# Fitting a nanobody to a helical surface of mixed polarity

A surface that mixes hydrocarbon with charge poses two problems at once: a binder must cover the nonpolar groups while leaving the charged ones a partner or access to water. The target here, a putative pterin-4-alpha-carbinolamine dehydratase from Micromonosporaceae, presented such a site, with leucines set among acidic and basic residues on neighbouring helices. All structures and binding outcomes below were computed, and none was measured.

Target sequence: MRALFTSRTKHDYLSDALTLLHGWTRDGEQIRRTLVMDDTQHAALTERVKVVADALRLRPDISRRDTETRIRVGHGDGEPLTEGEVLLAARIEDAYRAVTAD

Starting nanobody (VHH): QLQLVESGGGLVQAGGSLRLSCTASGFALYMGWFRQGPGKEREFVASIRLFGGSTYYADSVKGRFTISRDNAKNTLYLQMNSLKSEDTAVYYCAAGDKPIDSDELEEEDFVYWGKGTRVTVSS

Residues are numbered sequentially along each chain, without an antibody numbering scheme. The starting nanobody served as the first lead.

## 1. p.Ile100Gly

Binder Ile100 only grazed target Glu83. When it was changed to glycine, predicted binding went up, and this variant became the current lead. The nanobody shifted, the Gly100 backbone hydrogen-bonded to Glu83, and binder Pro99 settled against target Gly84. Removing the branched side chain probably let the loop approach the helix more closely.

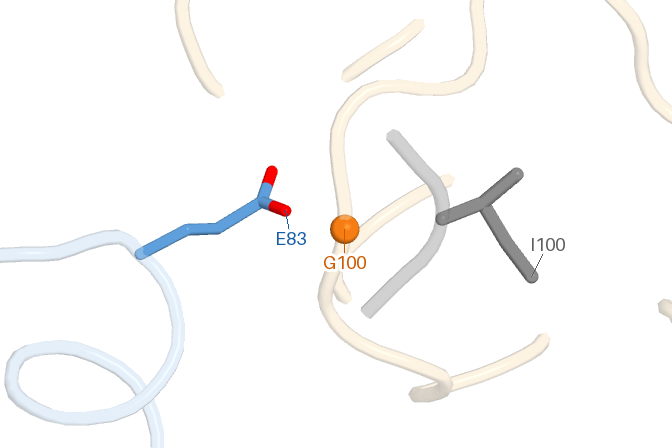
The p.Ile100Gly change beside target Glu83, with the old binder laid onto the new pose, the old side chain gray, the new residue orange and the target blue. Only one of the repeated predictions is pictured each time, with dashes for its possible hydrogen bonds; the description keeps to bonds found in a majority of the models.

## 2. p.Pro99Val

Binder Pro99 rested against target Gly84. With valine there, the nanobody was predicted to bind about as tightly as the current lead, which was retained. Valine kept the Gly84 contact, suggesting that either compact side chain suited the spot. The pose moved and binder Gly100 lost its hydrogen bond, at no evident net cost.

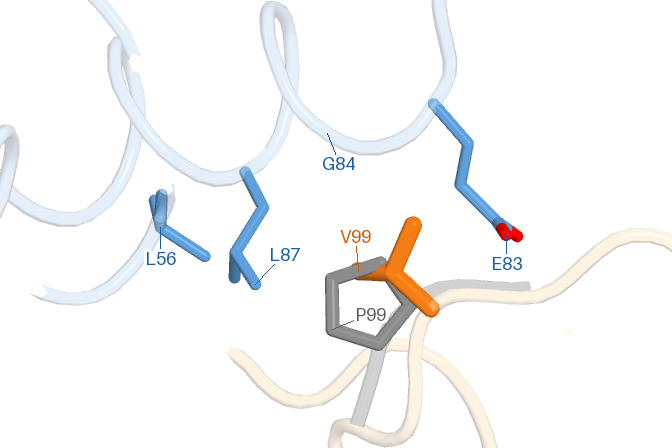
The p.Pro99Val change with target Leu56, Glu83, Gly84 and Leu87.

## 3. p.Phe51Tyr and p.Gly100Tyr

Binder Phe51 lay against target His11, Tyr13, Asp16, Leu20, Glu83 and Val86, while binder Gly100 hydrogen-bonded to Glu83. For the double tyrosine variant, expected binding was weaker than the current lead's, and it was set aside. No reliable pose emerged. A buried hydroxyl at 51 or crowding at 100 could have been responsible.

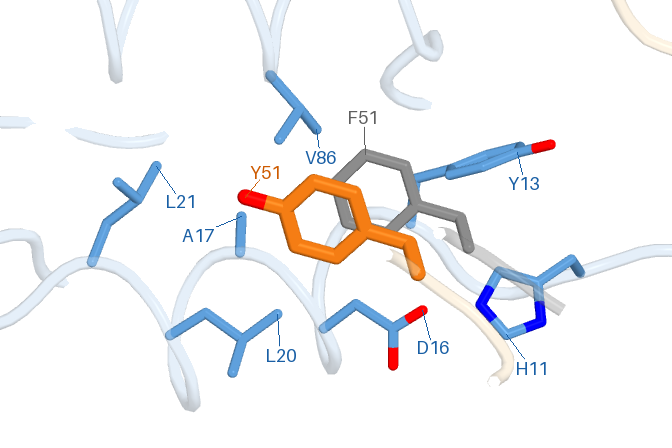
The p.Phe51Tyr change with target His11, Tyr13, Asp16, Ala17, Leu20, Leu21 and Val86.

## 4. p.Thr55Tyr and p.Asp97Trp

Binder Thr55 brushed target Arg2, Leu4 and Phe5; binder Asp97 touched target Leu87 and formed a salt bridge with Arg91. With both changes, predicted binding went down, and neither was kept. The nanobody's placement became uncertain. Losing the salt bridge was a plausible cause, although the tyrosine could also have contributed.

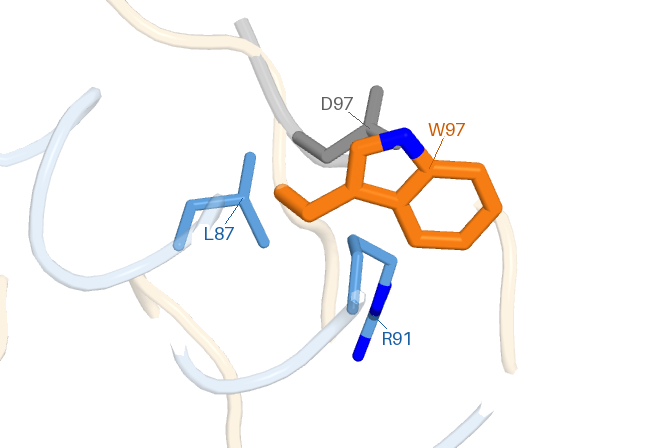
The p.Asp97Trp change with target Leu87 and Arg91.

## 5. p.Asp103Gly

Binder Asp103 had no consistent partner on the target. The change to glycine seemed to do little to predicted binding, so the current lead stood. In a shifted pose, Gly103 just reached target Thr6, apparently too lightly to matter.

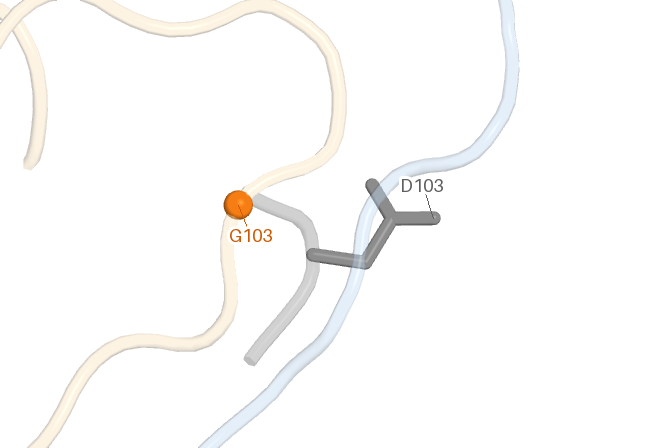
The p.Asp103Gly change, with the old binder laid onto the new pose and no target residue near enough to draw.

## 6. p.Thr55Met

Binder Thr55 made only glancing contact with target Arg2, Leu4 and Phe5. When methionine replaced it, modelled binding stayed about level, and threonine was retained. The pose moved and Met55 found no lasting contact, suggesting that this position contributed little.

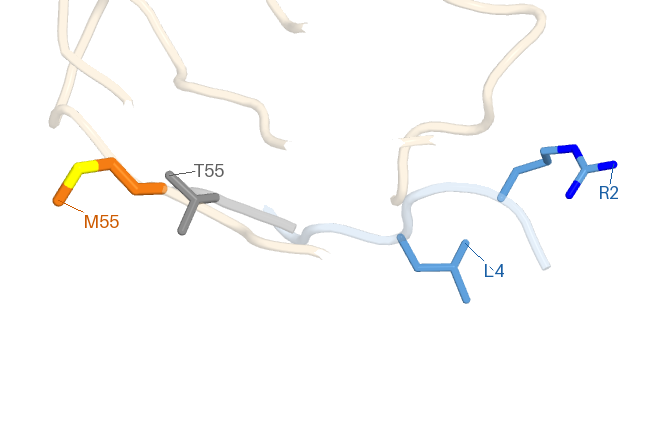
The p.Thr55Met change with target Arg2 and Leu4.

## 7. p.Phe27Trp and p.Pro99Tyr

Binder Phe27 covered target Leu20, Leu21 and Ala90 and made a backbone hydrogen bond to Arg91; binder Pro99 met target Gly84. The variant was predicted to bind more loosely than the current lead and was dropped. It could not be placed with confidence. Both changes added bulk where the nanobody already met the target, so either might have crowded the interface.

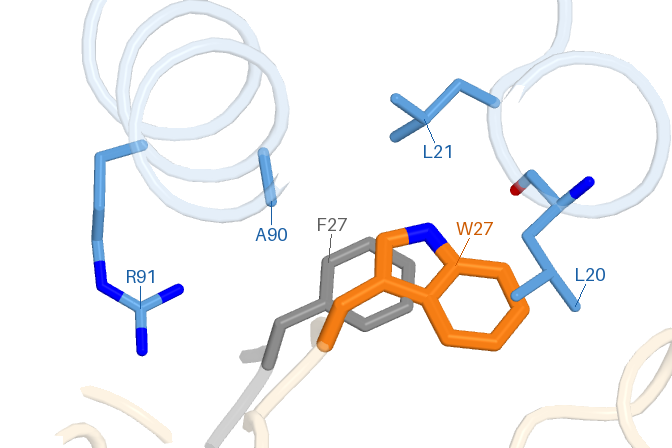
The p.Phe27Trp change with target Leu20, Leu21, Ala90 and Arg91.

## 8. p.Gly100Pro

Binder Gly100 engaged target Glu83 through its backbone. For the proline variant, expected binding was weaker than the current lead's, so glycine stayed. No dependable complex was obtained. Proline lacks an amide hydrogen to donate and restricts backbone angles, and either property could have disturbed the loop's fit.

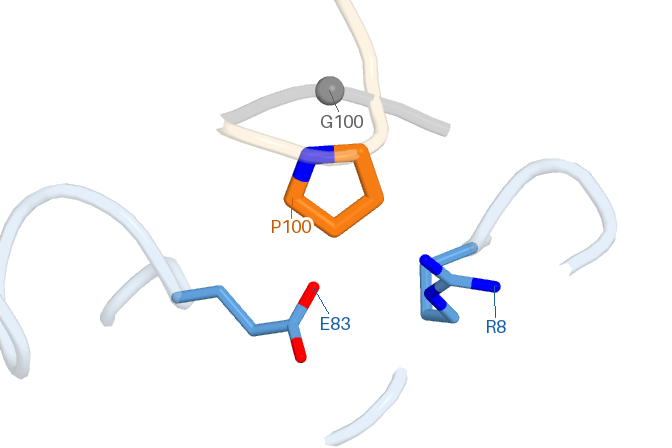
The p.Gly100Pro change with target Arg8 and Glu83.

## 9. p.Leu29Tyr and p.Pro99Ile

Binder Leu29 nestled against target Glu83 and Leu87, and binder Pro99 against target Gly84. With both replaced, predicted binding fell sharply, and the pair was discarded. The binding geometry was unresolved. Two larger residues facing one short stretch of helix may have been too much to accommodate.

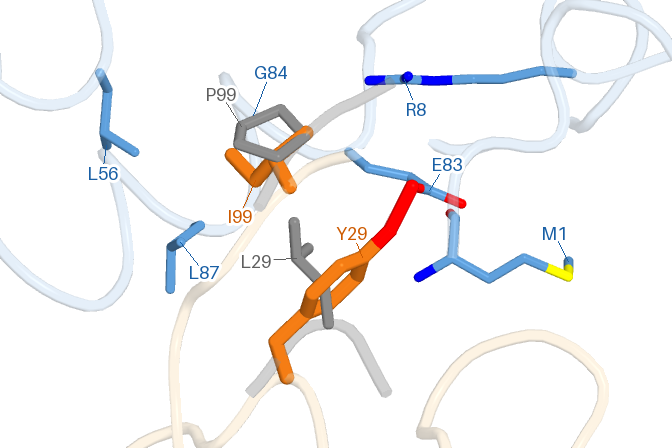
The p.Leu29Tyr and p.Pro99Ile changes with target Met1, Arg8, Leu56, Glu83, Gly84 and Leu87.

## 10. p.Asp103Leu

Binder Asp103 made no persistent target contact in the current lead. The leucine change appeared roughly neutral for computed binding and was not adopted. Leu103 found no regular partner either, so its hydrophobic surface presumably had nothing to bury against.

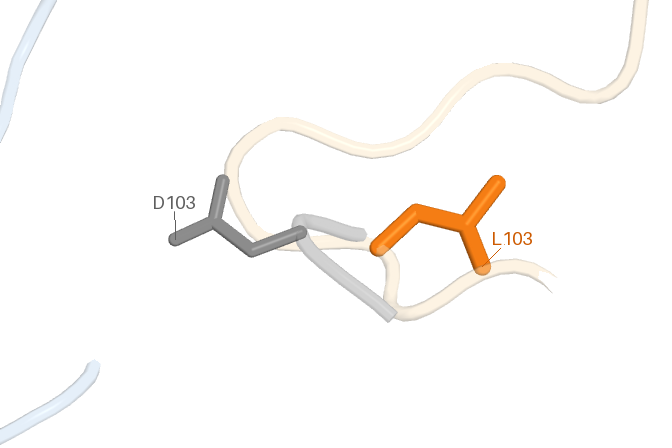
The p.Asp103Leu change, with the old binder laid onto the new pose and no target residue within drawing range.

## 11. p.Leu29Tyr

Binder Leu29, which contacted target Glu83 and Leu87, was now changed alone. With tyrosine there, predicted binding went down, and leucine was kept. The pose was again uncertain, but a rigid phenol ring probably fitted less well than leucine. The loss was smaller than in variant 9, suggesting that Ile99 had added to that penalty.

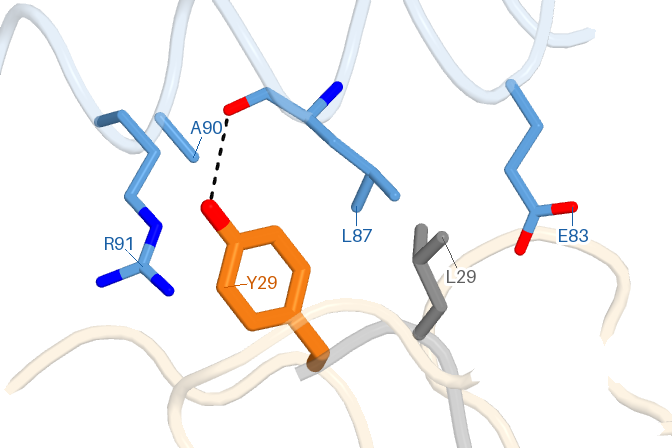
The p.Leu29Tyr change with target Glu83, Leu87, Ala90 and Arg91.

## 12. p.Pro99Tyr and p.Gly100Lys

Binder Pro99 touched target Gly84, and binder Gly100 hydrogen-bonded to target Glu83. This variant was modelled as binding more loosely, leaving the current lead in place. No convincing pose was found. Lysine could in principle pair with Glu83, but the bulk of one or both new residues may have prevented a close approach.

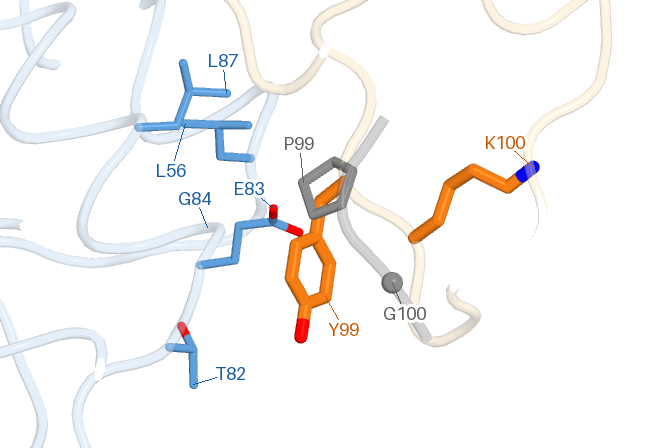
The p.Pro99Tyr and p.Gly100Lys changes with target Leu56, Thr82, Glu83, Gly84 and Leu87.

## 13. p.Leu29Phe and p.Gly100Ser

Binder Leu29 leaned on target Glu83 and Leu87, while binder Gly100 bonded to the same glutamate. Expected binding for the variant was far weaker than the current lead's, and neither change was kept. Its contacts could not be assigned reliably. An aromatic ring at 29 and the loss of glycine at 100 had each been unfavorable before, so both may have contributed.

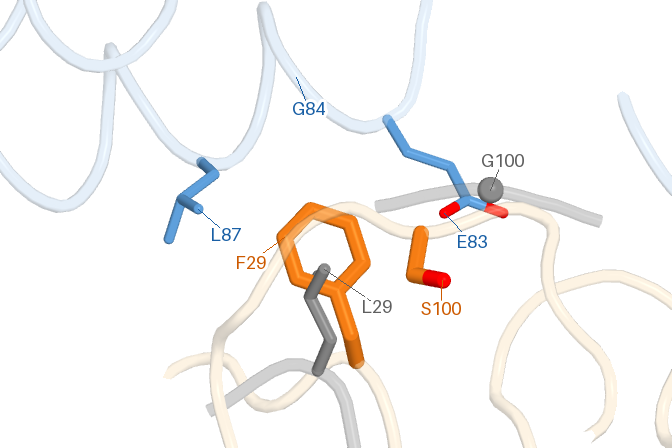
The p.Leu29Phe and p.Gly100Ser changes with target Glu83, Gly84 and Leu87.

## 14. p.Phe51Asp and p.Asp97Trp

Binder Phe51 occupied the target patch around Tyr13, Leu20 and Val86, and binder Asp97 met target Leu87 and paired with Arg91. With these changes, predicted binding dropped steeply, and the variant was rejected. It had no well-defined pose. Aspartate would have brought negative charge near target Asp16 and Glu83, and tryptophan could not keep the salt bridge, but the two effects were not separated.

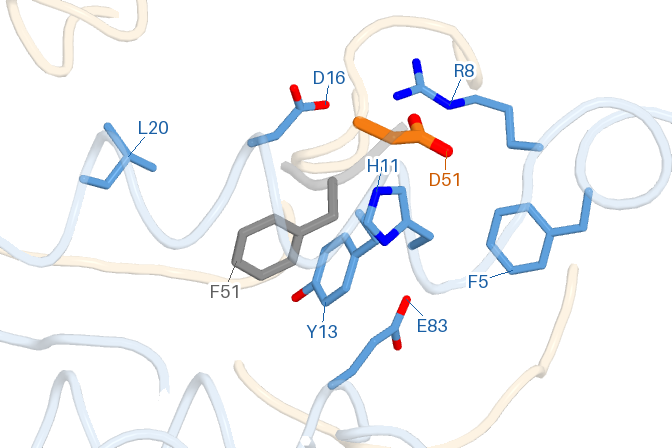
The p.Phe51Asp change with target Phe5, Arg8, His11, Tyr13, Asp16, Leu20 and Glu83.

## 15. p.Phe51Leu and p.Pro99Val

Binder Phe51 contacted target His11, Tyr13, Asp16, Leu20, Glu83 and Val86, and binder Pro99 contacted target Gly84. The two changes seemed to help predicted binding greatly, and both were carried into the current lead.

In a shifted pose, Leu51 kept Tyr13, Glu83 and Val86, and Val99 kept Gly84. Binder Gly52 gained a backbone hydrogen bond to target Asp16, and binder Arg49 came against target Arg8 despite their like charges. Binder Leu50 lost touch with target Leu20, and binder Gly100 lost its hydrogen bond.

Because p.Pro99Val alone had been about neutral, the gain pointed to Leu51, possibly in cooperation with valine. The smaller hydrophobic side chain may have let the adjacent backbone reach Asp16.

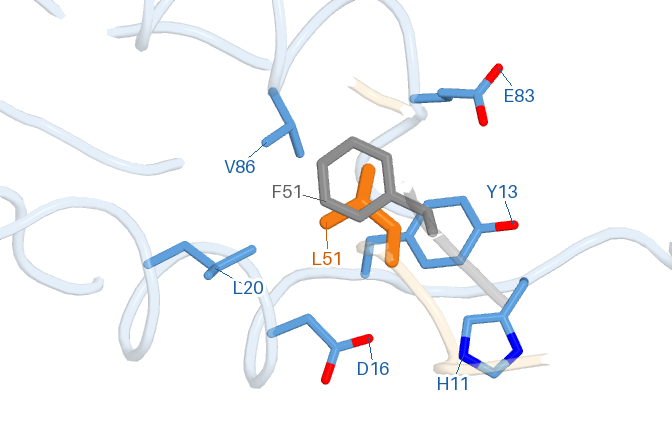
The p.Phe51Leu change with target His11, Tyr13, Asp16, Leu20, Glu83 and Val86.

## 16. p.Phe27Ile

Binder Phe27 now lay across target Leu20, Val86, Leu87 and Ala90, with a backbone hydrogen bond to Arg91. When it was changed to isoleucine, predicted binding rose, and the variant became the current lead.

Ile27 kept Leu20, Ala90 and the hydrogen bond. Binder Ser25 gained a backbone hydrogen bond to target Arg97, and binder Leu50 and Leu51 reached target Leu20 and Asp16, respectively, while binder Asp103 lost a contact with target Ser7. Isoleucine itself touched less of the target, so the benefit probably came from letting other residues seat better.

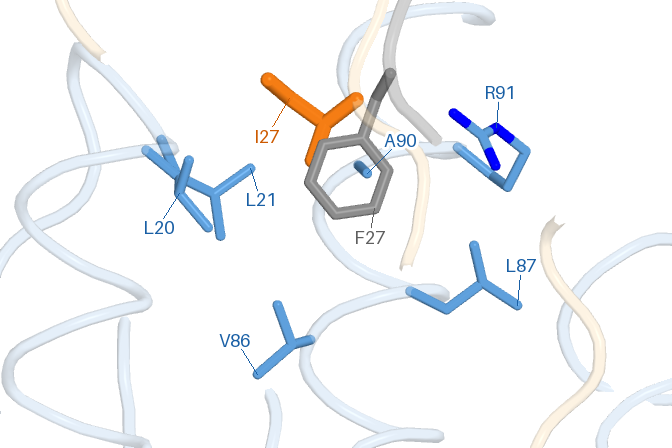
The p.Phe27Ile change with target Leu20, Leu21, Val86, Leu87, Ala90 and Arg91.

## 17. p.Asp97Lys

Binder Asp97 rested on target Leu87 and formed a salt bridge with target Arg91. The lysine variant was predicted to bind far more loosely and was not adopted. Lys97 lay against both residues and bridged to target Asp94, but placed its positive charge near Arg91. Binder Glu104 and Glu106 picked up target Ala3 and Met1, respectively, and binder Asn71 lost a hydrogen bond to target Thr19. Exchanging attraction for repulsion at Arg91 probably outweighed the new contacts.

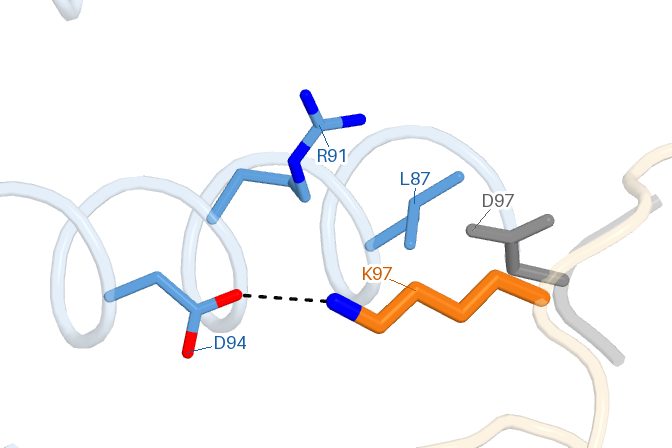
The p.Asp97Lys change with target Leu87, Arg91 and Asp94.

## The resulting design

The best design overall was variant 16, carrying p.Phe27Ile, p.Phe51Leu, p.Pro99Val and p.Ile100Gly. Its predicted binding was far stronger than the starting nanobody's.

Final sequence: QLQLVESGGGLVQAGGSLRLSCTASGIALYMGWFRQGPGKEREFVASIRLLGGSTYYADSVKGRFTISRDNAKNTLYLQMNSLKSEDTAVYYCAAGDKVGDSDELEEEDFVYWGKGTRVTVSS

Its interface was modelled with confidence. The backbone hydrogen bond from binder Gly100 to target Glu83 was present in this complex, as were salt bridges from binder Arg49 to target Glu83 and from binder Asp103 to target Arg8. Binder Tyr56 lay against target Phe5.

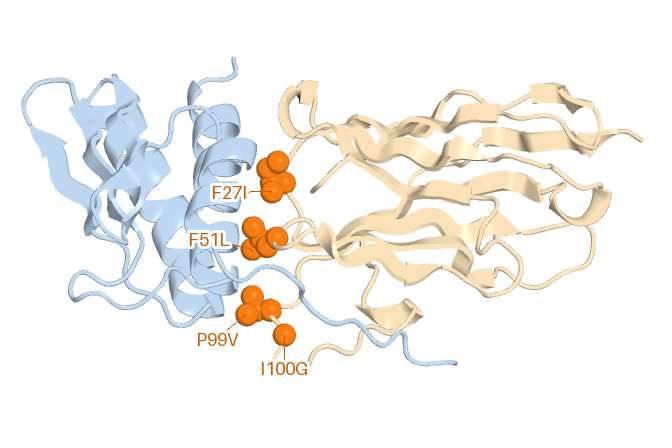
The whole final complex, with the target pale blue, the binder pale orange and the side chains that differ from the start as orange spheres.

## What this target wants from a binder

The predictions favored medium-sized aliphatic side chains at the centre of the interface: binder Ile27 on target Leu20 and Ala90, binder Leu29 on target Glu83 and Leu87, and binder Leu51 among target Tyr13, Asp16, Glu83 and Val86. They also favored an acidic residue at binder position 97 opposite target Arg91, a compact residue at 99 facing target Gly84, and glycine at 100 beside target Glu83. Backbone hydrogen bonds at binder positions 25, 27, 52 and 100 accompanied this packing, whereas single changes at 55 and 103 made little difference in the lead in which they were tried.

The predictions argued against tyrosine at binder position 29, proline at 100 and, especially, positive charge at 97. Every variant that introduced an aromatic residue also lost predicted binding, although most carried a second change. On this surface, the modelled advantage went to side chains large enough to cover the nonpolar patches and apparently small enough to let the backbone reach its polar partners.